Designing a minibinder against a VOC domain-containing protein

The target is a VOC domain-containing protein from Actinomycetota. Its site combines largely hydrophobic strands with loops and a helical patch.

Target sequence: MELRYLYVGSPDVGRAVAAWLRVPGAKARWRFRHFGADVAAIDVGSAPVVLLADHRPPGSILPIYAVDDLDSSLETLEEAGWSRDVGPMGTPEGLACVVRHDDGGTIALLKVERPNAMDSAYADGANAHAVRLAAAP

Starting binder, 92 residues: SKEKAEKMLKDFIKFTAENLGIDEEEAKEIIKEVLSSDESLEEIQKRLYKLFSKKIKKNSKDEEEEEEKLEKLERILDNDFKFLLLPIVFAN

Predicted complex (target, then binder):
Amino acid sequence: MELRYLYVGSPDVGRAVAAWLRVPGAKARWRFRHFGADVAAIDVGSAPVVLLADHRPPGSILPIYAVDDLDSSLETLEEAGWSRDVGPMGTPEGLACVVRHDDGGTIALLKVERPNAMDSAYADGANAHAVRLAAAP
Amino acid sequence: SKEKAEKMLKDFIKFTAENLGIDEEEAKEIIKEVLSSDESLEEIQKRLYKLFSKKIKKNSKDEEEEEEKLEKLERILDNDFKFLLLPIVFAN
């Protein structure tokens, strides 16, 4: 499994994006605002990509691991004492499942079937929910 | 938070029902049933299209109204539903 995303609780996504863009090398990849949910992706030059989201507790961090096989990865983690919290459930990139362990915390597993789904949606000029980058970049 | 995820889903259900001319409770049952599955996004979208198309056909007065609402359904699935799943899964 490979760390793909850190899903960071950010009550004001716009301010969080602005703070990140002052970091040399950081680039905003996409941002969507949809039905009261605001989420942006920040590429820092290497994995993981940082997701800034207003629908998680402020300052919380959910690690999201890409896996080759979701069923076998879930079986392995469950044998190690982890339990399913949310899912499996579809996302634009593939099936995801949130798992937790009393001593290990909470993580998510993602079977990446469509790695470019979010980038492609953002590039689609007809997508009304895409929040375009600031004029300066 | 779980409350924010529920509000997002509720707002989407209301939006979909209003755009398609479908009873809000019926739209709620369709969407919640499909979201409780472990199907892929493509399978979920196909199932939603099939289920909502049946309601649109039943509720439409003629073929012109039916086609207009089917076009709205396609846009809702492509532009609205597709991105709702990200925050629902990860809102907790």
């Amino acid at each position: 499994m490979e760390l793909r995303y850190l899903y960071v609780g950010s009550p004001d996504v716009g301010r969080a994006v602005a703070a990140w863009l002052r970091v040399p090398g950081a680039k905003a990849r996409w941002r969507f605002r949809h039905f009261g949910a605001d989420v942006a992706a920040i590429d820092v030059g290497s994995a993981p990509v940082v997701l800034l989201a207003d629908h998680r507790p402020p300052g919380s961090i959910l690690p999201i691991y890409a896996v080759d096989d979701l069923d076998s990865s879930l079986e392995t983690l469950e044998e190690a004492g982890w339990s399913r919290d949310v899912g499996p459930m579809g996302t634009p990139e593939g099936l995801a499942c949130v798992v937790r362990h009393d001593d290990g915390g909470t993580i998510a597993l993602l079977k990446v079937e469509r790695p470019n789904a979010m980038d492609s949606a953002y590039a689609d000029g007809a997508n009304a929910h895409a929040v375009r980058l600031a004029a300066a970049p | 938070s779980k409350e924010k995820a529920e509000k997002m889903l509720k707002d989407f259900i209301k939006f979909t029902a209003e755009n398609l001319g479908i009873d809000e409770e019926e739209a709620k049952e369709i969407i919640k049933e499909v979201l409780s599955s472990d199907e892929s996004l493509e399978e979920i979208q196909k199932r939603l299209y099939k289920l909502f198309s049946k309601k649109i056909k039943k509720n439409s007065k003629d073929e012109e109204e039916e086609e207009e609402k089917l076009e709205k359904l396609e846009r809702i699935l492509d532009n609205d539903f597709k991105f709702l799943l990200l925050p629902i899964v990860f809102a907790n």

The binder meets the site mainly through helices 1 and 4. All structures and outcomes here come from computation rather than experiment. Each trial mutates the baseline, the best binder so far, and is judged against it.

1. Problem: Leu41 in helix 3 touches target Pro92, while Phe83 in helix 4 rests against target Pro92, Met118 and Ala121. How does Leu41Phe + Phe83Ile fare? Solution: It comes out ahead in the prediction and becomes the baseline. Ile83 meets target Phe32, His34, Met118 and His129, while Phe41 only grazes the surface. The smaller isoleucine may let helix 4 settle better, though either mutation could be responsible.

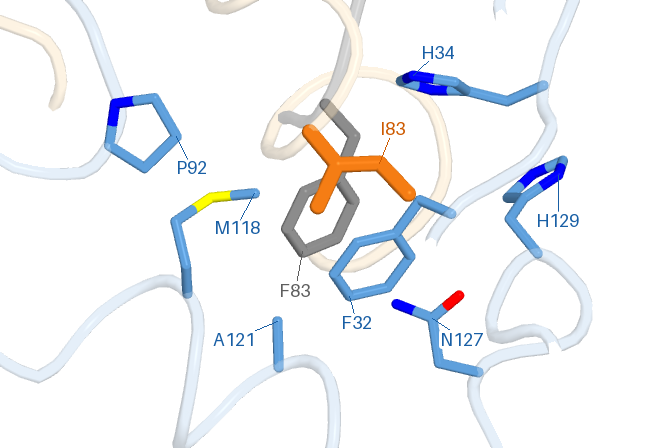
Phe83Ile near target Phe32, His34 and Met118, with the old side chain gray, the new one orange and target residues blue. Each close-up shows one of several predicted models, with close polar atoms joined by dashes; some don't hold up in repeat predictions, and the text doesn't count them.

2. Problem: Phe12 in helix 1 contacts target Phe35, and Asn79 in helix 4 contacts target Asn127. What follows from Phe12Ser + Asn79Gln? Solution: The variant greatly underperforms in silico and cannot be placed reliably on the target. Losing an aromatic partner for target Phe35 is one plausible cause.

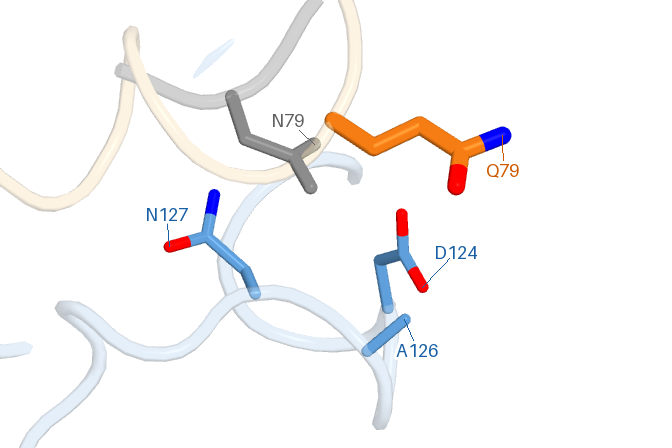
Asn79Gln, overlaid on the earlier pose, near target Asp124, Ala126 and Asn127.

3. Problem: Met8 in helix 1 lies against target Ala37, and Asn79 still touches target Asn127. What does Met8Phe + Asn79Tyr do? Solution: Superior by the score, the pair is kept. Phe8 covers target Ala37 and His55. Tyr79 spans target Asp124, Ala126 and Asn127, hydrogen-bonding to the aspartate. Both rings reach additional surface, which probably helps.

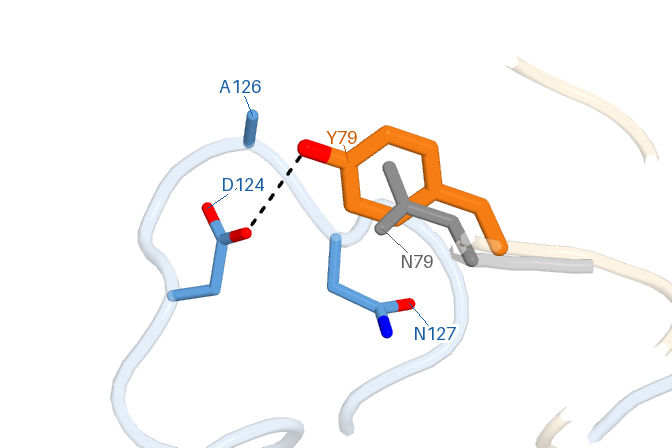
Asn79Tyr beside target Asp124, Ala126 and Asn127.

4. Problem: In helix 4, Arg75 brushes target Ala126, and Leu86 sits against target Trp30 and Met118. How does Arg75His + Leu86Asn compare? Solution: It comes out far behind in the prediction, with no dependable placement. Polar asparagine may suit those hydrophobic neighbours poorly, although its effect is not isolated.

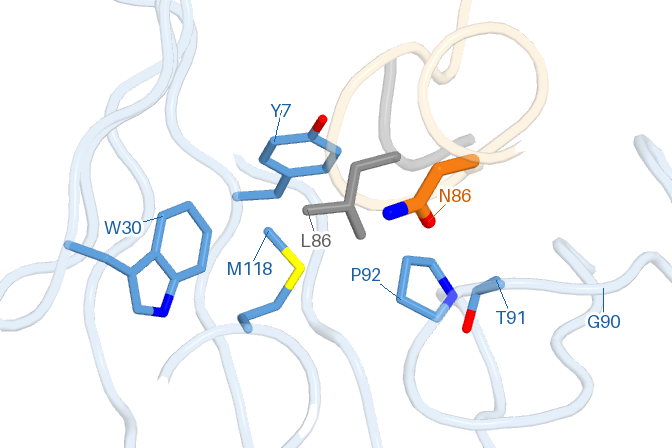
Leu86Asn among target Tyr7, Trp30 and Met118.

5. Problem: Phe15 in helix 1 leans on target Phe35. What is the effect of Phe15Glu? Solution: By the score, it is greatly inferior. Glu15 still touches the same ring, but a carboxylate is costly to strip of water and probably makes a poor substitute for aromatic packing.

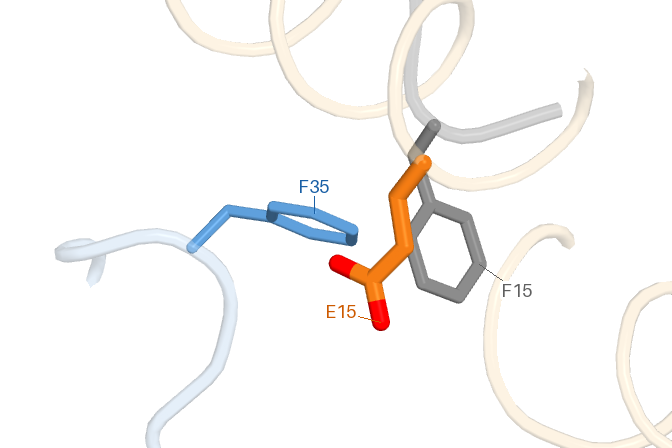
Phe15Glu next to target Phe35.

6. Problem: Leu84 in helix 4 also contacts target Phe35. What happens with Leu84Phe? Solution: In silico, it underperforms by a wide margin. Phe84 finds no consistent partner, and binder Ser1 loses its backbone hydrogen bond to target His55. The rigid ring apparently cannot fit where leucine does.

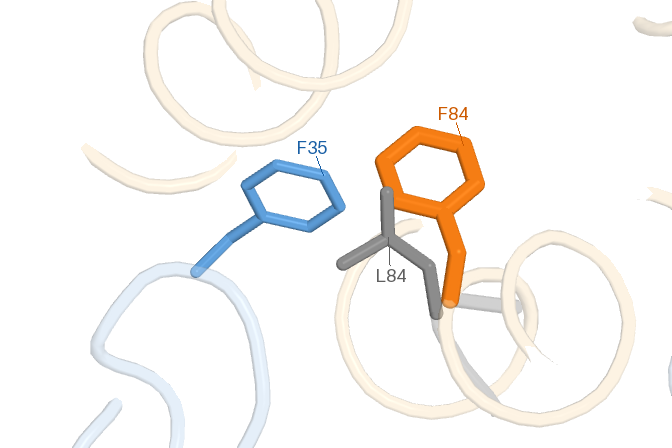
Leu84Phe beside target Phe35.

7. Problem: Phe41 now rests on target Thr91 and Pro92, and Tyr79 hydrogen-bonds to target Asp124. Where does Phe41His + Tyr79Gln land? Solution: The prediction puts it far behind. His41 gains a hydrogen bond to the backbone of target Thr91, but Gln79 keeps only target Asn127. The new bond seemingly cannot offset the lost tyrosine contacts, the greater polarity at position 41, or both.

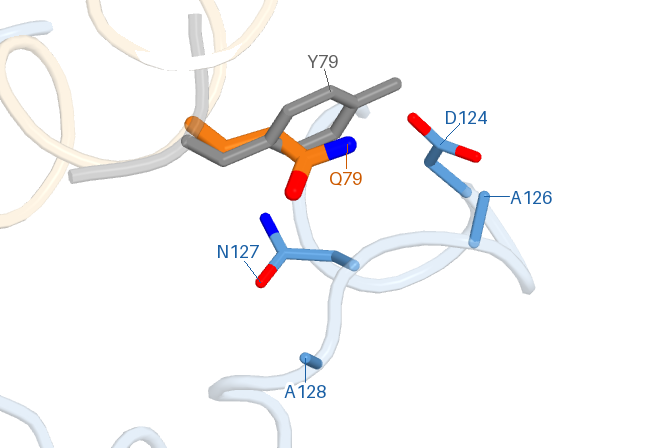
Tyr79Gln near target Asp124, Ala126 and Asn127.

8. Problem: Phe90 in helix 4 nestles among target Tyr7, Leu62, Ile64, Ala96, Val98 and Ala108, while Phe41 touches target Thr91 and Pro92. What about Phe41Leu + Phe90Pro? Solution: It is far inferior by the score, and no reliable complex emerges. Proline probably leaves the hydrophobic pocket unfilled and may distort the helix, though the return to Leu41 could contribute.

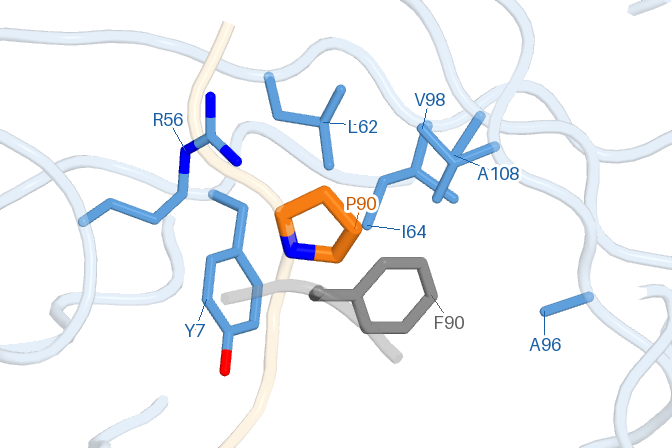
Phe90Pro, overlaid on the earlier pose, among target Tyr7, Leu62, Ile64 and Val98.

9. Problem: The binder's terminal Asn92 touches target Val86 and makes a backbone hydrogen bond to target Arg56. How does Asn92Asp perform? Solution: It outperforms the baseline in silico and is carried forward. Asp92 forms a salt bridge with target Arg56, touches target Pro57 and makes a backbone hydrogen bond with target His55. Complementary charge is the likely benefit.

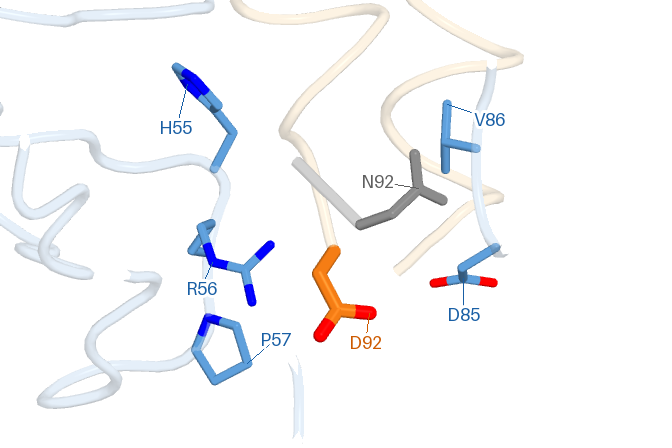
Asn92Asp beside target His55, Arg56 and Pro57.

10. Problem: Tyr79 lies along the target's Asp124 loop, and Pro87 in helix 4 meets target Ala37 and His55. What results from Tyr79Gln + Pro87Gln? Solution: The pair falls far behind in the prediction. Gln79 hydrogen-bonds to the backbone of target Ala126, and Gln87 to target His34, but binder Leu84, Leu85 and Leu86 each lose a hydrophobic contact. The new bonds appear not to repay the disturbed packing.

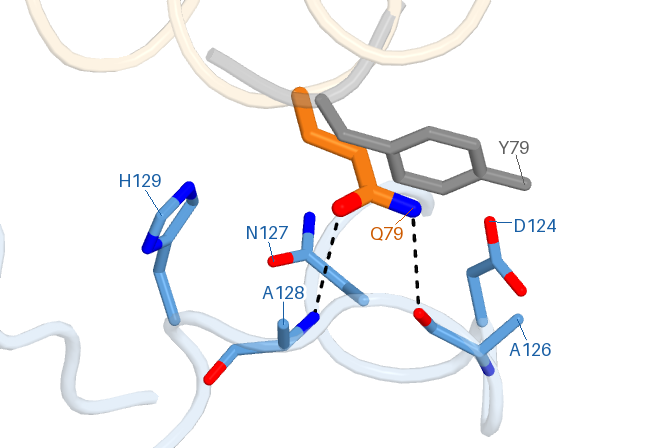
Tyr79Gln with target Asp124, Ala126, Asn127 and His129.

11. Problem: Tyr79 bonds to target Asp124, and Asp92 pairs with target Arg56. How does Tyr79Ser + Asp92Tyr do? Solution: It underperforms heavily in silico. Ser79 hydrogen-bonds to target Asn127, and Tyr92 touches target Val86. The aspartate contact and the salt bridge both disappear, and either loss could explain the drop.

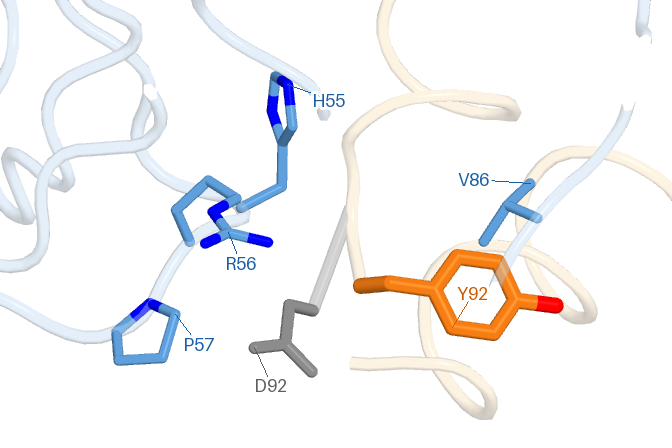
Asp92Tyr near target Arg56 and Val86.

12. Problem: Phe41 sits on target Thr91 and Pro92. What does Phe41Arg change? Solution: The score marks it as far inferior, and its position on the target is uncertain. This single mutation suggests that a flexible, charged side chain cannot replace a nonpolar ring here, perhaps partly because target Arg114 is nearby.

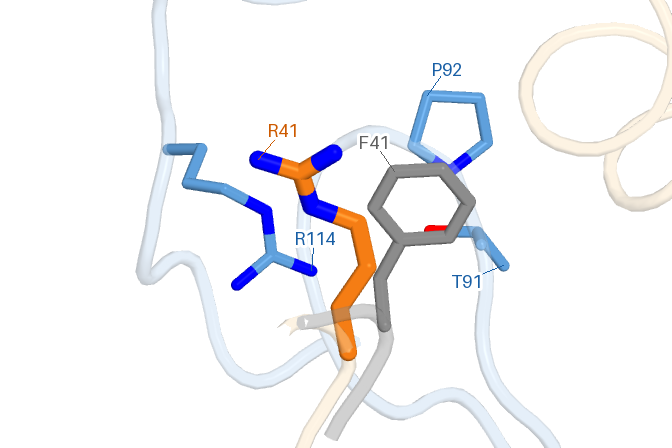
Phe41Arg near target Thr91, Pro92 and Arg114.

13. Problem: Asp38, in a binder loop, skims target Pro88 and Leu95, while Val89 in helix 4 touches target Met89. How does Asp38Asn + Val89Leu fare? Solution: The prediction places it ahead, and both mutations stay. Asn38 settles against target Pro88, and Leu89 reaches target Val86, Met89, Ala96 and Val98. Fuller coverage of these hydrophobic strands may help, as may removing the charge.

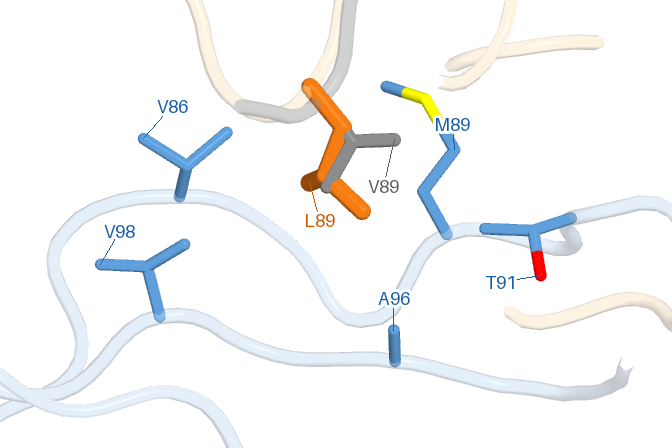
Val89Leu among target Val86, Met89, Ala96 and Val98.

14. Problem: Leu86 now contacts target Thr91, and Pro87 still meets target Ala37 and His55. What comes of Leu86Ile + Pro87Leu? Solution: It is greatly inferior by the score. Ile86 touches target Met118 and Leu87 adds target Phe35, while binder Lys2 loses a salt bridge to target Asp85. These mixed changes do not clearly explain so large a drop.

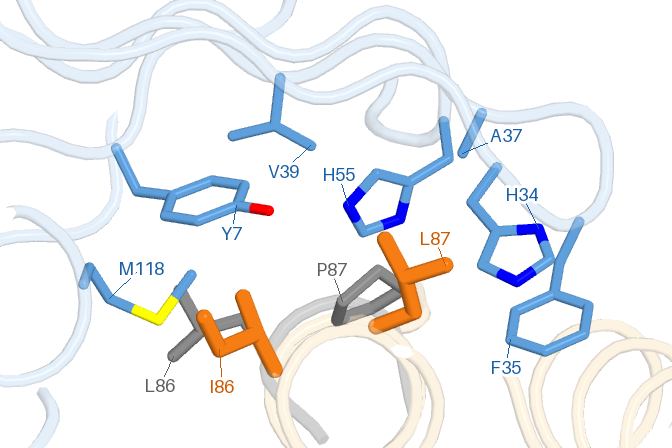
Leu86Ile + Pro87Leu near target Phe35, Ala37, His55 and Met118.

15. Problem: Ile44 in helix 3 scarcely reaches target Gly90, and Lys82 in helix 4 lies against target Pro92. How does Ile44Val + Lys82Gln compare? Solution: It comes out far behind in the prediction. Gln82 retains the proline contact, and Val44 has no persistent partner. The contacts explain little, although valine might loosen the binder's own core.

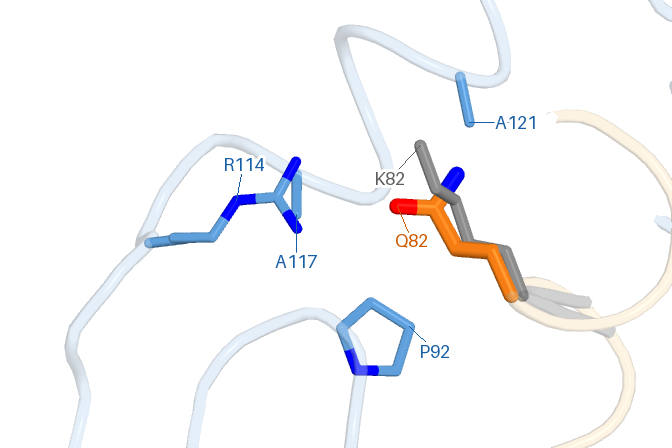
Lys82Gln near target Pro92 and Arg114.

16. Problem: Phe8 covers target Ala37 and His55, and Asn38 touches target Pro88. What happens with Phe8Trp + Asn38Trp? Solution: In silico, it underperforms severely, yielding no trustworthy bound arrangement. One or both tryptophans may be too bulky.

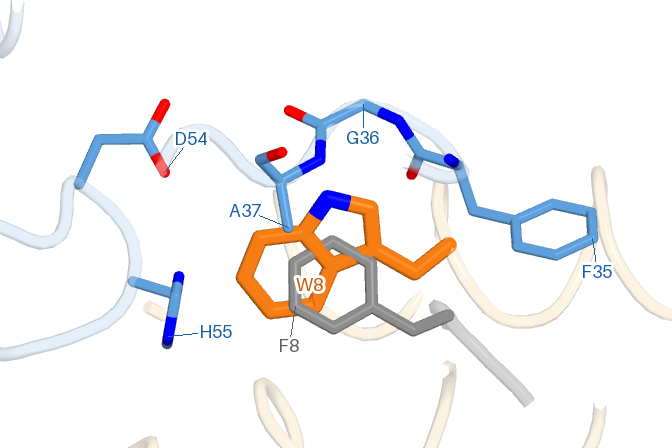
Phe8Trp beside target Phe35, Ala37 and His55.

The best design is the one from trial 13, which comes out far ahead of the start in the prediction and has a confidently modelled interface. It carries Met8Phe + Asp38Asn + Leu41Phe + Asn79Tyr + Phe83Ile + Val89Leu + Asn92Asp.

Final sequence: SKEKAEKFLKDFIKFTAENLGIDEEEAKEIIKEVLSSNESFEEIQKRLYKLFSKKIKKNSKDEEEEEEKLEKLERILDYDFKILLLPILFAD

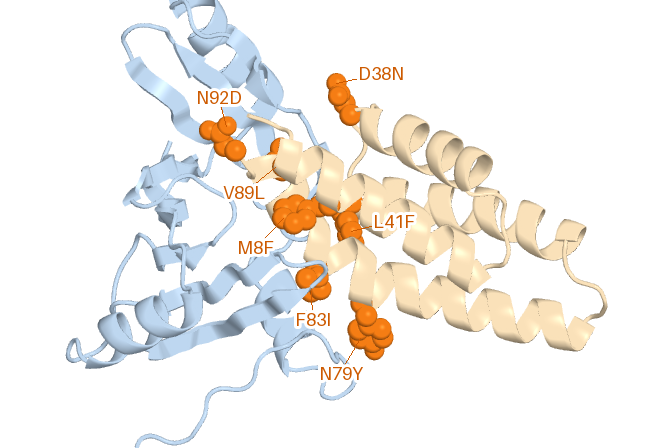
The final complex, with the target pale blue, the binder pale orange and side chains that differ from the start as orange spheres.

Against this target, the predictions favor closely fitted hydrophobic side chains. Binder Phe90 and Leu89 cover the nonpolar strands, and Ile83 meets target Phe32. Binder Phe12, Phe15 and Leu84 surround target Phe35, binder Phe8 and Pro87 sit on target Ala37 and His55, and binder Phe41 rests on target Pro92. They also favor well-matched polar partners: an acid at binder position 92 for target Arg56, and a tyrosine at 79 for target Asp124. Of the retained mutations, only Asn92Asp is tested alone.

The predictions disfavor glutamate at binder position 15, arginine at 41 and phenylalanine at 84. Paired mutations add less certain warnings against polar residues at 12 and 86, shorter replacements for Tyr79, substitutes for Pro87, proline at 90, and tryptophans at 8 and 38. Extra hydrogen bonds that come at the expense of existing packing tend to be a poor trade in these models.